# Antibody variants against the canary circovirus Rep endonuclease domain

The target is the endonuclease domain of the replication-associated protein (Rep) from canary circovirus.

Target sequence: AAAAKRWCFTLNNYTAEEEAKVRALLPGEFHFAICGKERGEQGTPHLQGFLHFKKKQRLSALKKLLARAHWEKARGSDHDNEEYCSKENDVILTIGEP

Starting antibody Fv: VH: QVQLQESGPGLVKPSETLSLTCTVSGFSVTSYRLHWVRQAPGKGLEWLGVIRRKRPTIYNTPFTSRLTISVDTSKNQFSLKLSSVTAADTAVYYCARSDPFVIAHWGQGTLVTVSS VL: EIVLTQSPDFQSVTPKEKVTITCRASQSVEISVHWYQQKPDQSPKLLIKHTDTLESGIPSRFSGSGSGTDFTLTINSLEAEDAATYYCQQSFHYPPTFGQGTKLEIK

In silico complex, binder last:
């Protein structure tokens, strides 16, 4: 898969260490980034995130960041993903603007 | 399994309020972006507004003074009220749901005619 | 408000021909363009989402391409059942807007 600037991720049953990695993301690397805490239909906690990097990234780089996360190239606009990742009103990361 | 169904009067007199209800099944009305879209006979599609989770309702600019979209969570329904109607408001009205970013599920539509 | 202009407004086509419909946005919408098919007396049906992603259940003869301001829906080998009106729609900014439609008829 080719590199892309915009990625979304879901991370089920995240650990405190994984949450801390998300909170520690560096503002200088992104045009926009957001991550919220959510619960699935069965109560499973997960992170829902969207990263719009200044430079293209490959999946391998994203896996080094959060190996257990499911990563996909983003489909929606930055505004769509801002709304989607904040839908449960528990945002743990915001960098930049959509 | 996702279904949306419009209901309401098919005939509304000028200057009165057009009132429609969308009953949804296969999902909760509070969990998705939900839209109203209309289509005048022989014309294109016109987006009216959207209810979003924990965000303000957005209305298309020409309708901001006349249009209210609301939700009834106990009945799993959302509704449209358009006040002060004229013949220009005659159209098929659709309710629809995003999935998650793209309007993908549409009701069958209901024709509302504004006439004396 | 982002205006979408489709071309052509109307096209009469022979079965098995390739059909191309364009959609031009008044400003960049990145990849946030979607295509709908509407037959008489029916609801719109989503064909293509996010420029080029085929909706589940849609025949592979439909495809989409473009980015920014210029987008194309292609029907690779027209079937009689494809006679319909086609709309592009952008979801990049509120309000979402639709193109004026392209009506395809069978010769």
């Amino acid at each position: 898969a080719a590199a892309a600037k915009r990625w979304c991720f879901t991370l089920n049953n995240y650990t405190a260490e994984e949450e801390a990695k998300v909170r520690a993301l560096l503002p200088g690397e992104f045009h926009f980034a957001i991550c919220g805490k959510e619960r699935g239909e069965q109560g499973t906690p997960h992170l829902q995130g969207f990263l719009h990097f200044k430079k293209k990234q490959r999946l391998s780089a994203l896996k080094k960041l959060l190996a257990r996360a499911h990563w996909e190239k983003a489909r929606g606009s930055d505004h769509d993903n801002e709304e989607y990742c904040s839908k449960e009103n528990d945002v743990i990361l915001t960098i930049g603007e959509p | 399994q996702v279904q949306l169904q419009e209901s309401g009067p098919g005939l509304v007199k000028p200057s009165e309020t057009l009132s429609l209800t969308c009953t949804v099944s296969g999902f909760s009305v509070t969990s998705y972006r939900l839209h109203w879209v209309r289509q005048a006979p022989g014309k294109g599609l016109e987006w009216l507004g959207v209810i979003r989770r924990k965000r303000p309702t957005i209305y298309n600019t020409p309708f901001t003074s006349r249009l209210t979209i609301s939700v009834d969570t106990s009945k799993n329904q959302f509704s449209l009220k358009l006040s002060s109607v004229t013949a220009a408001d005659t159209a098929v009205y659709y309710c629809a749901r995003s999935d998650p970013f793209v309007i993908a599920h549409w009701g069958q539509g209901t024709l509302v005619t504004v006439s004396s | 408000e982002i205006v979408l202009t489709q071309s052509p407004d109307f096209q009469s086509v022979t079965p098995k021909e390739k059909v191309t419909i364009t959609c031009r946005a008044s400003q960049s919408v990145e990849i946030s363009v979607h295509w709908y098919q509407q037959k008489p007396d029916q609801s719109p049906k989503l064909l293509i989402k996010h420029t080029d992603t085929l909706e589940s259940g849609i025949p592979s003869r439909f495809s989409g391409s473009g980015s920014g301001t210029d987008f194309t829906l292609t029907i690779n080998s027209l079937e009689a059942e494809d006679a319909a009106t086609y709309y592009c729609q952008q979801s990049f900014h509120y309000p979402p807007t639709f193109g004026q439609g392209t009506k395809l008829e069978i010769k």

All structures and binding outcomes here are computed, with no experiments behind them.

## Heavy-chain F101H; light-chain S32L, Y94V

With each chain numbered sequentially, heavy-chain Phe101 rests against target Gly76, Asp80, Asn81 and Tyr84. Light-chain Ser32 grazes target Ser77, and light-chain Tyr94 hydrogen-bonds to target Glu83. Changing all three leaves a weaker predicted binder than the start, which remains the incumbent. The new pose is uncertain, but polar histidine may fit this patch less well than phenylalanine.

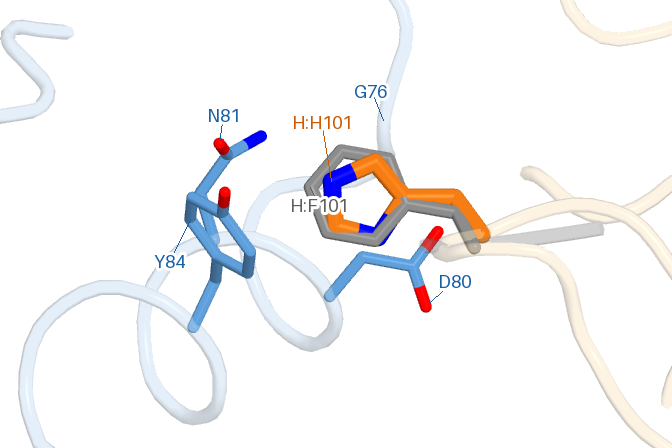
Heavy-chain F101H, old side chain gray and new orange, with target Gly76, Asp80, Asn81 and Tyr84 in blue. Here and below, any dashes link polar atoms that lie close in one sampled model; a bond that most other predictions lack is treated as absent in the text.

## Heavy-chain K54N, F101L; light-chain E30D

Heavy-chain Phe101 changes along with two peripheral residues: heavy-chain Lys54, which brushes target Lys87, Glu88 and Asn89, and light-chain Glu30, which brushes target Arg6. The modeled complex is greatly destabilized and has no reliable pose. Leucine is hydrophobic, but may lack the broad ring face this site needs.

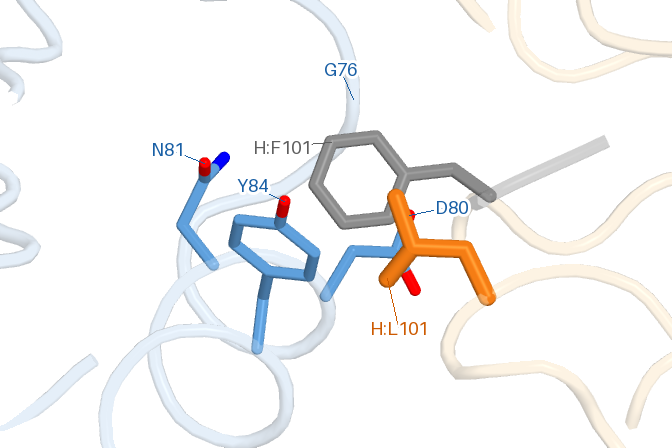
Heavy-chain F101L with target Gly76, Asp80, Asn81 and Tyr84.

## Heavy-chain F101L; light-chain S91Y, Y94W

Here F101L accompanies larger side chains at light-chain Ser91, which skims target Ser77 and Asp80, and light-chain Tyr94, the partner of target Glu83. Predicted verdict: a large loss. The new contacts cannot be trusted, though the missing phenylalanine is again a suspect.

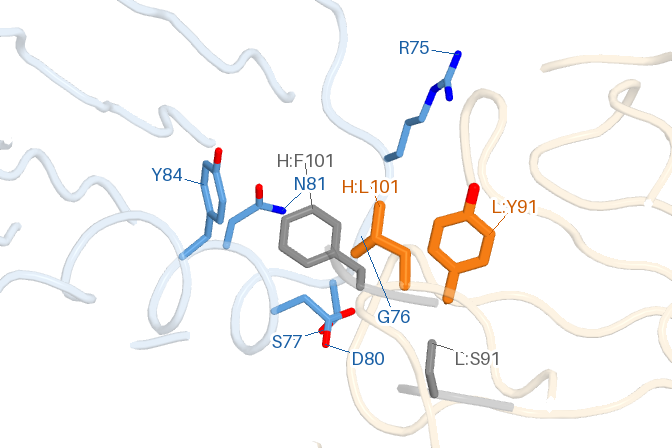
Heavy-chain F101L and light-chain S91Y with target Arg75, Gly76, Ser77, Asp80, Asn81 and Tyr84.

## Light-chain K49Y, H50Y

Light-chain His50 lies against target Arg75 and hydrogen-bonds to its backbone, while its framework neighbor Lys49 makes no lasting contact. The double-tyrosine variant shows a loss in predicted affinity. Its placement is unresolved; tyrosine may be unable to reproduce the histidine's hydrogen bond.

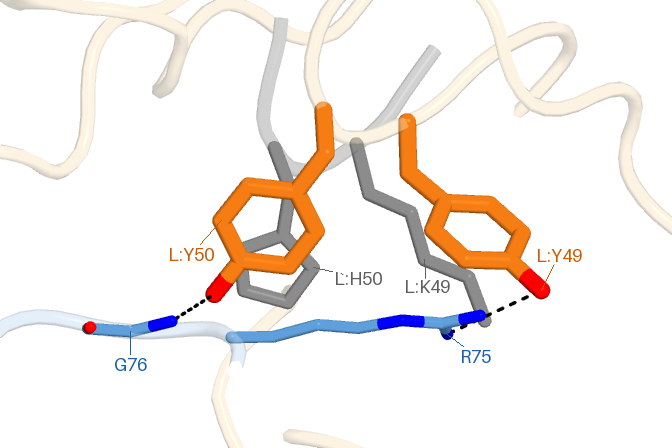
Light-chain H50Y and K49Y with target Arg75 and Gly76.

## Heavy-chain R53D, K54Y; light-chain S91Y

Heavy-chain Arg53 leans on target Lys87 and hydrogen-bonds to its backbone. Heavy-chain Lys54 and light-chain Ser91 make only glancing contacts. These changes leave a much weaker predicted binder, with no dependable pose. Removing two positive charges and adding a negative one plausibly hurts a loop facing target Glu82 and Glu83.

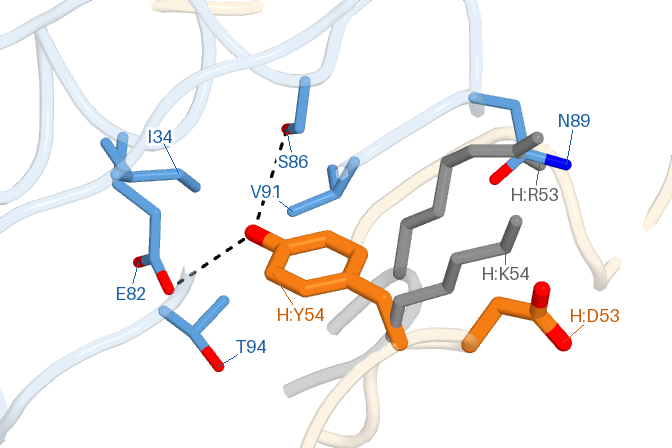
Heavy-chain K54Y and R53D, old binder overlaid on the new pose, with target Ile34, Glu82, Ser86, Asn89, Val91 and Thr94.

## Heavy-chain F101L; light-chain T53E

Light-chain Thr53 has no persistent target contact, whereas heavy-chain Phe101 covers the patch between target Gly76 and Tyr84. When both changes are modeled, the complex is strongly destabilized. No clear pose emerges, and suspicion falls on the recurring F101L.

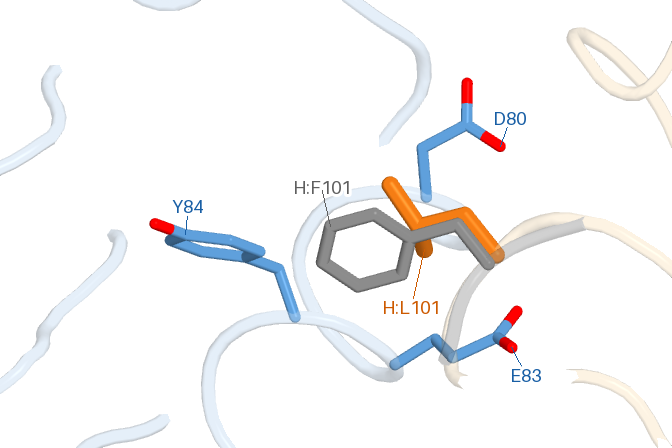
Heavy-chain F101L, old binder overlaid on the new pose, with target Asp80, Glu83 and Tyr84.

## Light-chain V33L, T53E, F92W

Light-chain Phe92 sits against target Ser77; light-chain Val33 and Thr53 have no regular target partner. Predicted verdict: a slight gain, making this variant the incumbent.

Light-chain Glu53 now lies against target Arg75 and forms a salt bridge with it. The larger light-chain Trp92 spans target Ser77 and Arg6, and its backbone hydrogen-bonds to target His79. Either could explain the gain, while light-chain Leu33 stays out of contact. Light-chain Tyr94 also picks up target His79, and heavy-chain Phe101 loses target Asn81.

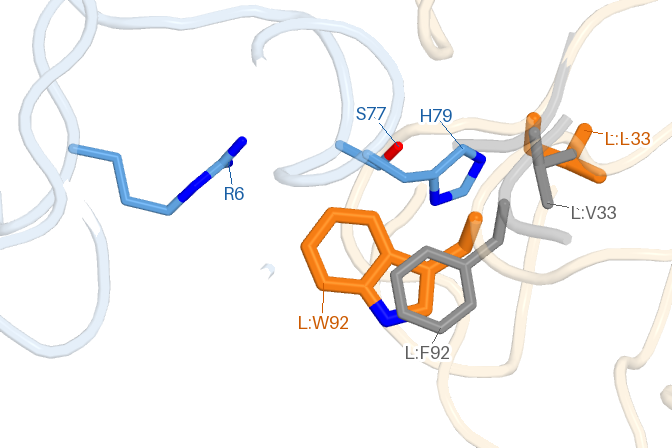
Light-chain F92W and V33L with target Arg6, Ser77 and His79.

## Heavy-chain R53L; light-chain I31E, W92H

In the incumbent, heavy-chain Arg53 only grazes target Glu83 and Lys87, light-chain Ile31 touches target Arg75, and light-chain Trp92 has the contacts just described. This variant shows a loss in predicted affinity.

The pose shifts. Light-chain Glu31 pairs with target Arg75, but heavy-chain Leu53 and light-chain His92 are disengaged, and heavy-chain Arg52 trades its salt bridge with target Glu83 for contact with target Lys87. The new contacts apparently do not repay those losses.

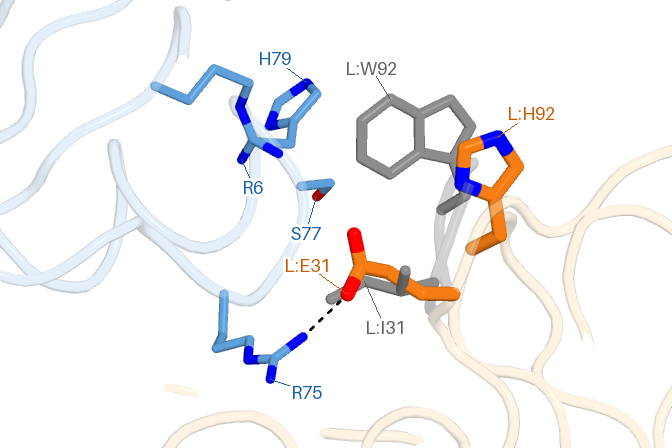
Light-chain W92H and I31E with target Arg6, Arg75, Ser77 and His79.

## Light-chain W92H, Y94T

Between them, light-chain Trp92 and Tyr94 reach target Arg6, Ser77, His79 and Glu83. Shrinking both probably leaves a weaker binder in the prediction. Neither replacement holds on to the target, which may outweigh the extra packing gained by heavy-chain Arg33 and Phe101.

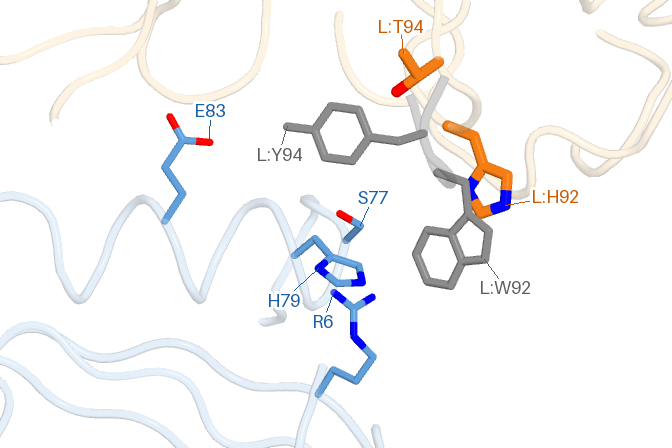
Light-chain W92H and Y94T with target Arg6, Ser77, His79 and Glu83.

## Light-chain S91Y, Y94W

Light-chain Ser91 skims target Ser77, His79 and Asp80, while light-chain Tyr94 touches target His79 and hydrogen-bonds to target Glu83. With both enlarged, the modeled complex is stabilized, and this variant becomes the incumbent.

Neither new ring makes steady contact, so the benefit is probably indirect. In a shifted pose, heavy-chain Phe101 gains target Arg75 and Asn81, light-chain Trp92 swaps target Arg6 for Gly76, and light-chain Glu53 keeps only its salt bridge. This pair fared badly alongside F101L, which further implicates that change, although the background differed.

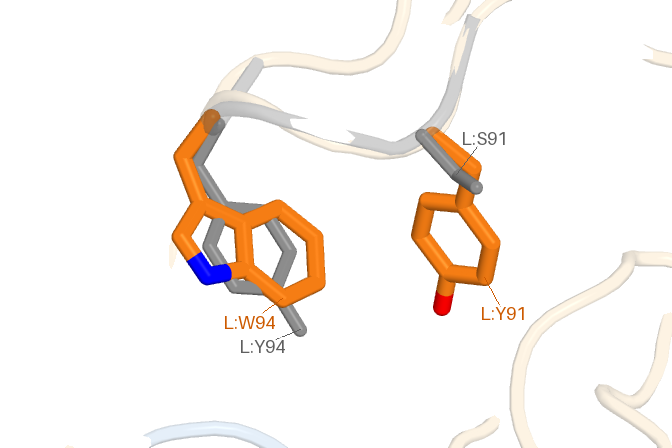
Light-chain Y94W and S91Y, old binder overlaid on the new pose, with no target residue close enough to draw.

## Light-chain W94F, P96R

Neither light-chain Trp94 nor Pro96 consistently touches the target. Predicted verdict on changing them: a large loss. There is no trustworthy pose, and contacts do not explain the result. An altered light-chain CDR3 shape is one possibility.

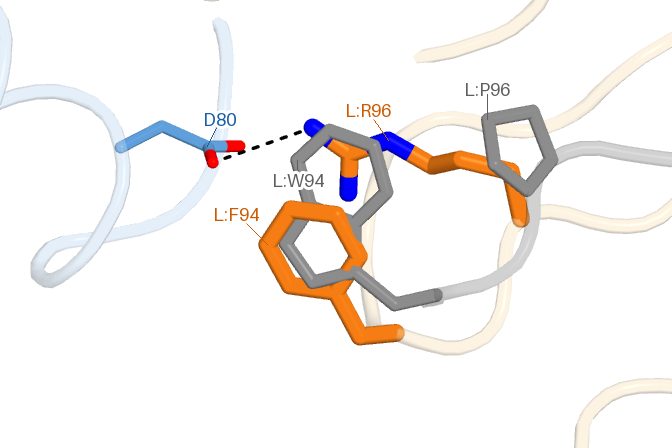
Light-chain P96R and W94F with target Asp80.

## Heavy-chain R55T, F101L

Heavy-chain Arg55 forms a salt bridge with target Glu82 and lies along target Glu83. Heavy-chain Phe101 covers its usual patch plus target Arg75. This variant shows a large loss in predicted affinity and cannot be placed reliably. Giving up a charge pair and the aromatic ring together is a likely reason.

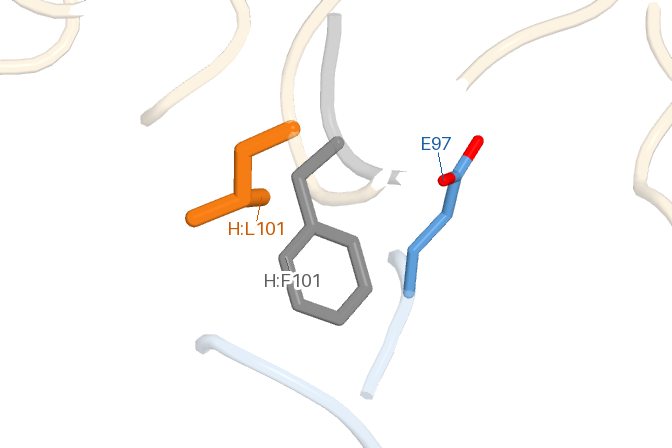
Heavy-chain F101L, old binder overlaid on the new pose, with target Glu97.

## Light-chain E53D, W92Y

Light-chain Glu53 pairs with target Arg75, and light-chain Trp92 covers target Gly76 and Ser77. These conservative changes leave a much weaker predicted binder.

Light-chain Asp53 keeps the salt bridge, but light-chain Tyr92 reaches only target Ser77, and light-chain Ile31 loses target Arg75. Reduced packing may matter, yet the heavy chain gains contacts, including a hydrogen bond from its Gln1 to target Glu41, so the size of the loss is unexplained.

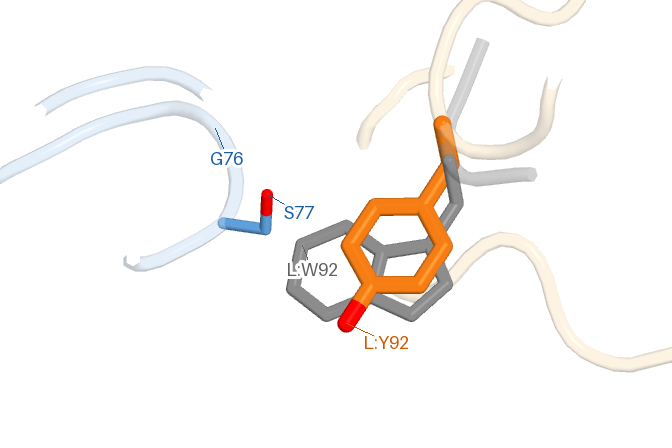
Light-chain W92Y with target Gly76 and Ser77.

## Heavy-chain S98D; light-chain T51A, P96R

Heavy-chain Ser98 and light-chain Thr51 and Pro96 all lack lasting target contacts. When their replacements are modeled, the complex is stabilized, and all three changes carry forward.

Light-chain Arg96 forms a salt bridge with target Asp80, the other two positions remain out of contact, and light-chain Ile31 loses target Arg75. The new charge pair is the likeliest benefit. However, P96R also appears in the losing variant with W94F, so it may depend on its neighbors.

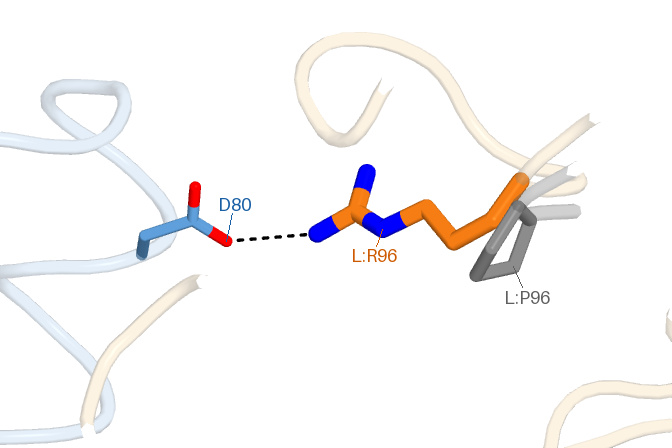
Light-chain P96R with target Asp80.

## Heavy-chain R55E, P100K, F101R

Heavy-chain Arg55 engages target Glu82 and Glu83 and now hydrogen-bonds to target Ser86. Heavy-chain Pro100 and Phe101 both press against target Tyr84. This variant shows a large loss in predicted affinity, with an unresolved pose. Glutamate probably repels the target's acids, and flexible, charged side chains seem poor substitutes for two nonpolar rings.

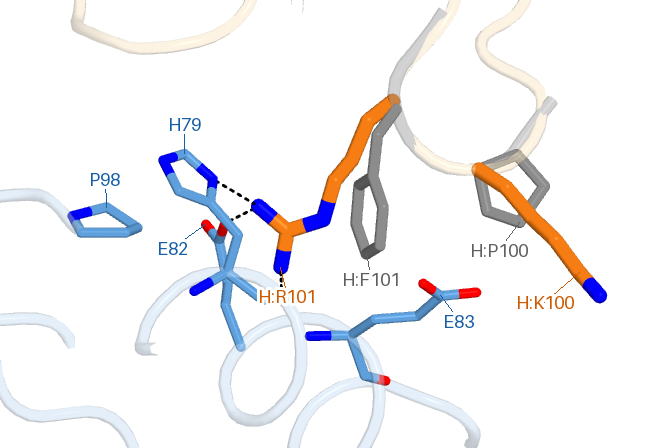
Heavy-chain F101R and P100K, old binder overlaid on the new pose, with target His79, Glu82, Glu83 and Pro98.

## The resulting design and what the predictions favor

The best variant carries heavy-chain S98D and light-chain V33L, T51A, T53E, S91Y, F92W, Y94W and P96R. It ranks far above the start in the predictions, with a moderately confident interface.

Final sequence: VH: QVQLQESGPGLVKPSETLSLTCTVSGFSVTSYRLHWVRQAPGKGLEWLGVIRRKRPTIYNTPFTSRLTISVDTSKNQFSLKLSSVTAADTAVYYCARDDPFVIAHWGQGTLVTVSS VL: EIVLTQSPDFQSVTPKEKVTITCRASQSVEISLHWYQQKPDQSPKLLIKHADELESGIPSRFSGSGSGTDFTLTINSLEAEDAATYYCQQYWHWPRTFGQGTKLEIK

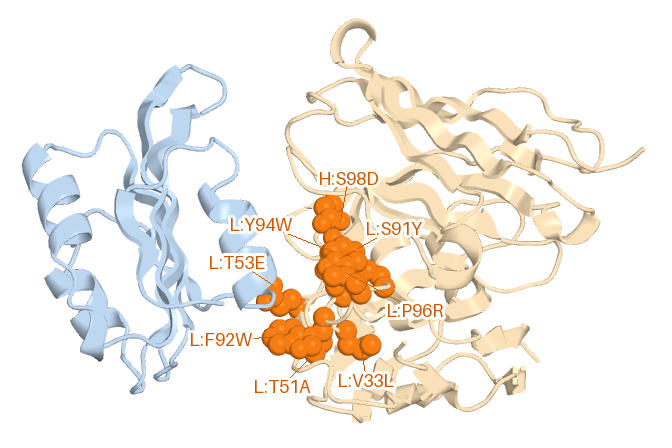
The final complex, target pale blue and binder pale orange, with side chains that differ from the start as orange spheres.

The predictions favor positive charge facing the target's acidic helix. Heavy-chain Arg33, Arg52 and Arg55 and light-chain Arg96 together pair with target Asp80, Glu82 and Glu83, while heavy-chain Arg53 holds the backbone of target Lys87. Target Arg75 takes an acidic partner, light-chain Glu53, with light-chain His50 alongside.

For packing, they favor heavy-chain Pro100 and Phe101 against target Tyr84, and light-chain Trp92 over target Gly76 and Ser77. Large aromatics at light-chain 91 and 94 help as a pair, apparently indirectly.

They disfavor replacing heavy-chain Phe101, shrinking light-chain Trp92, or putting acids at heavy-chain 53 and 55. Every variant combines changes, so each of these single-position preferences remains an inference.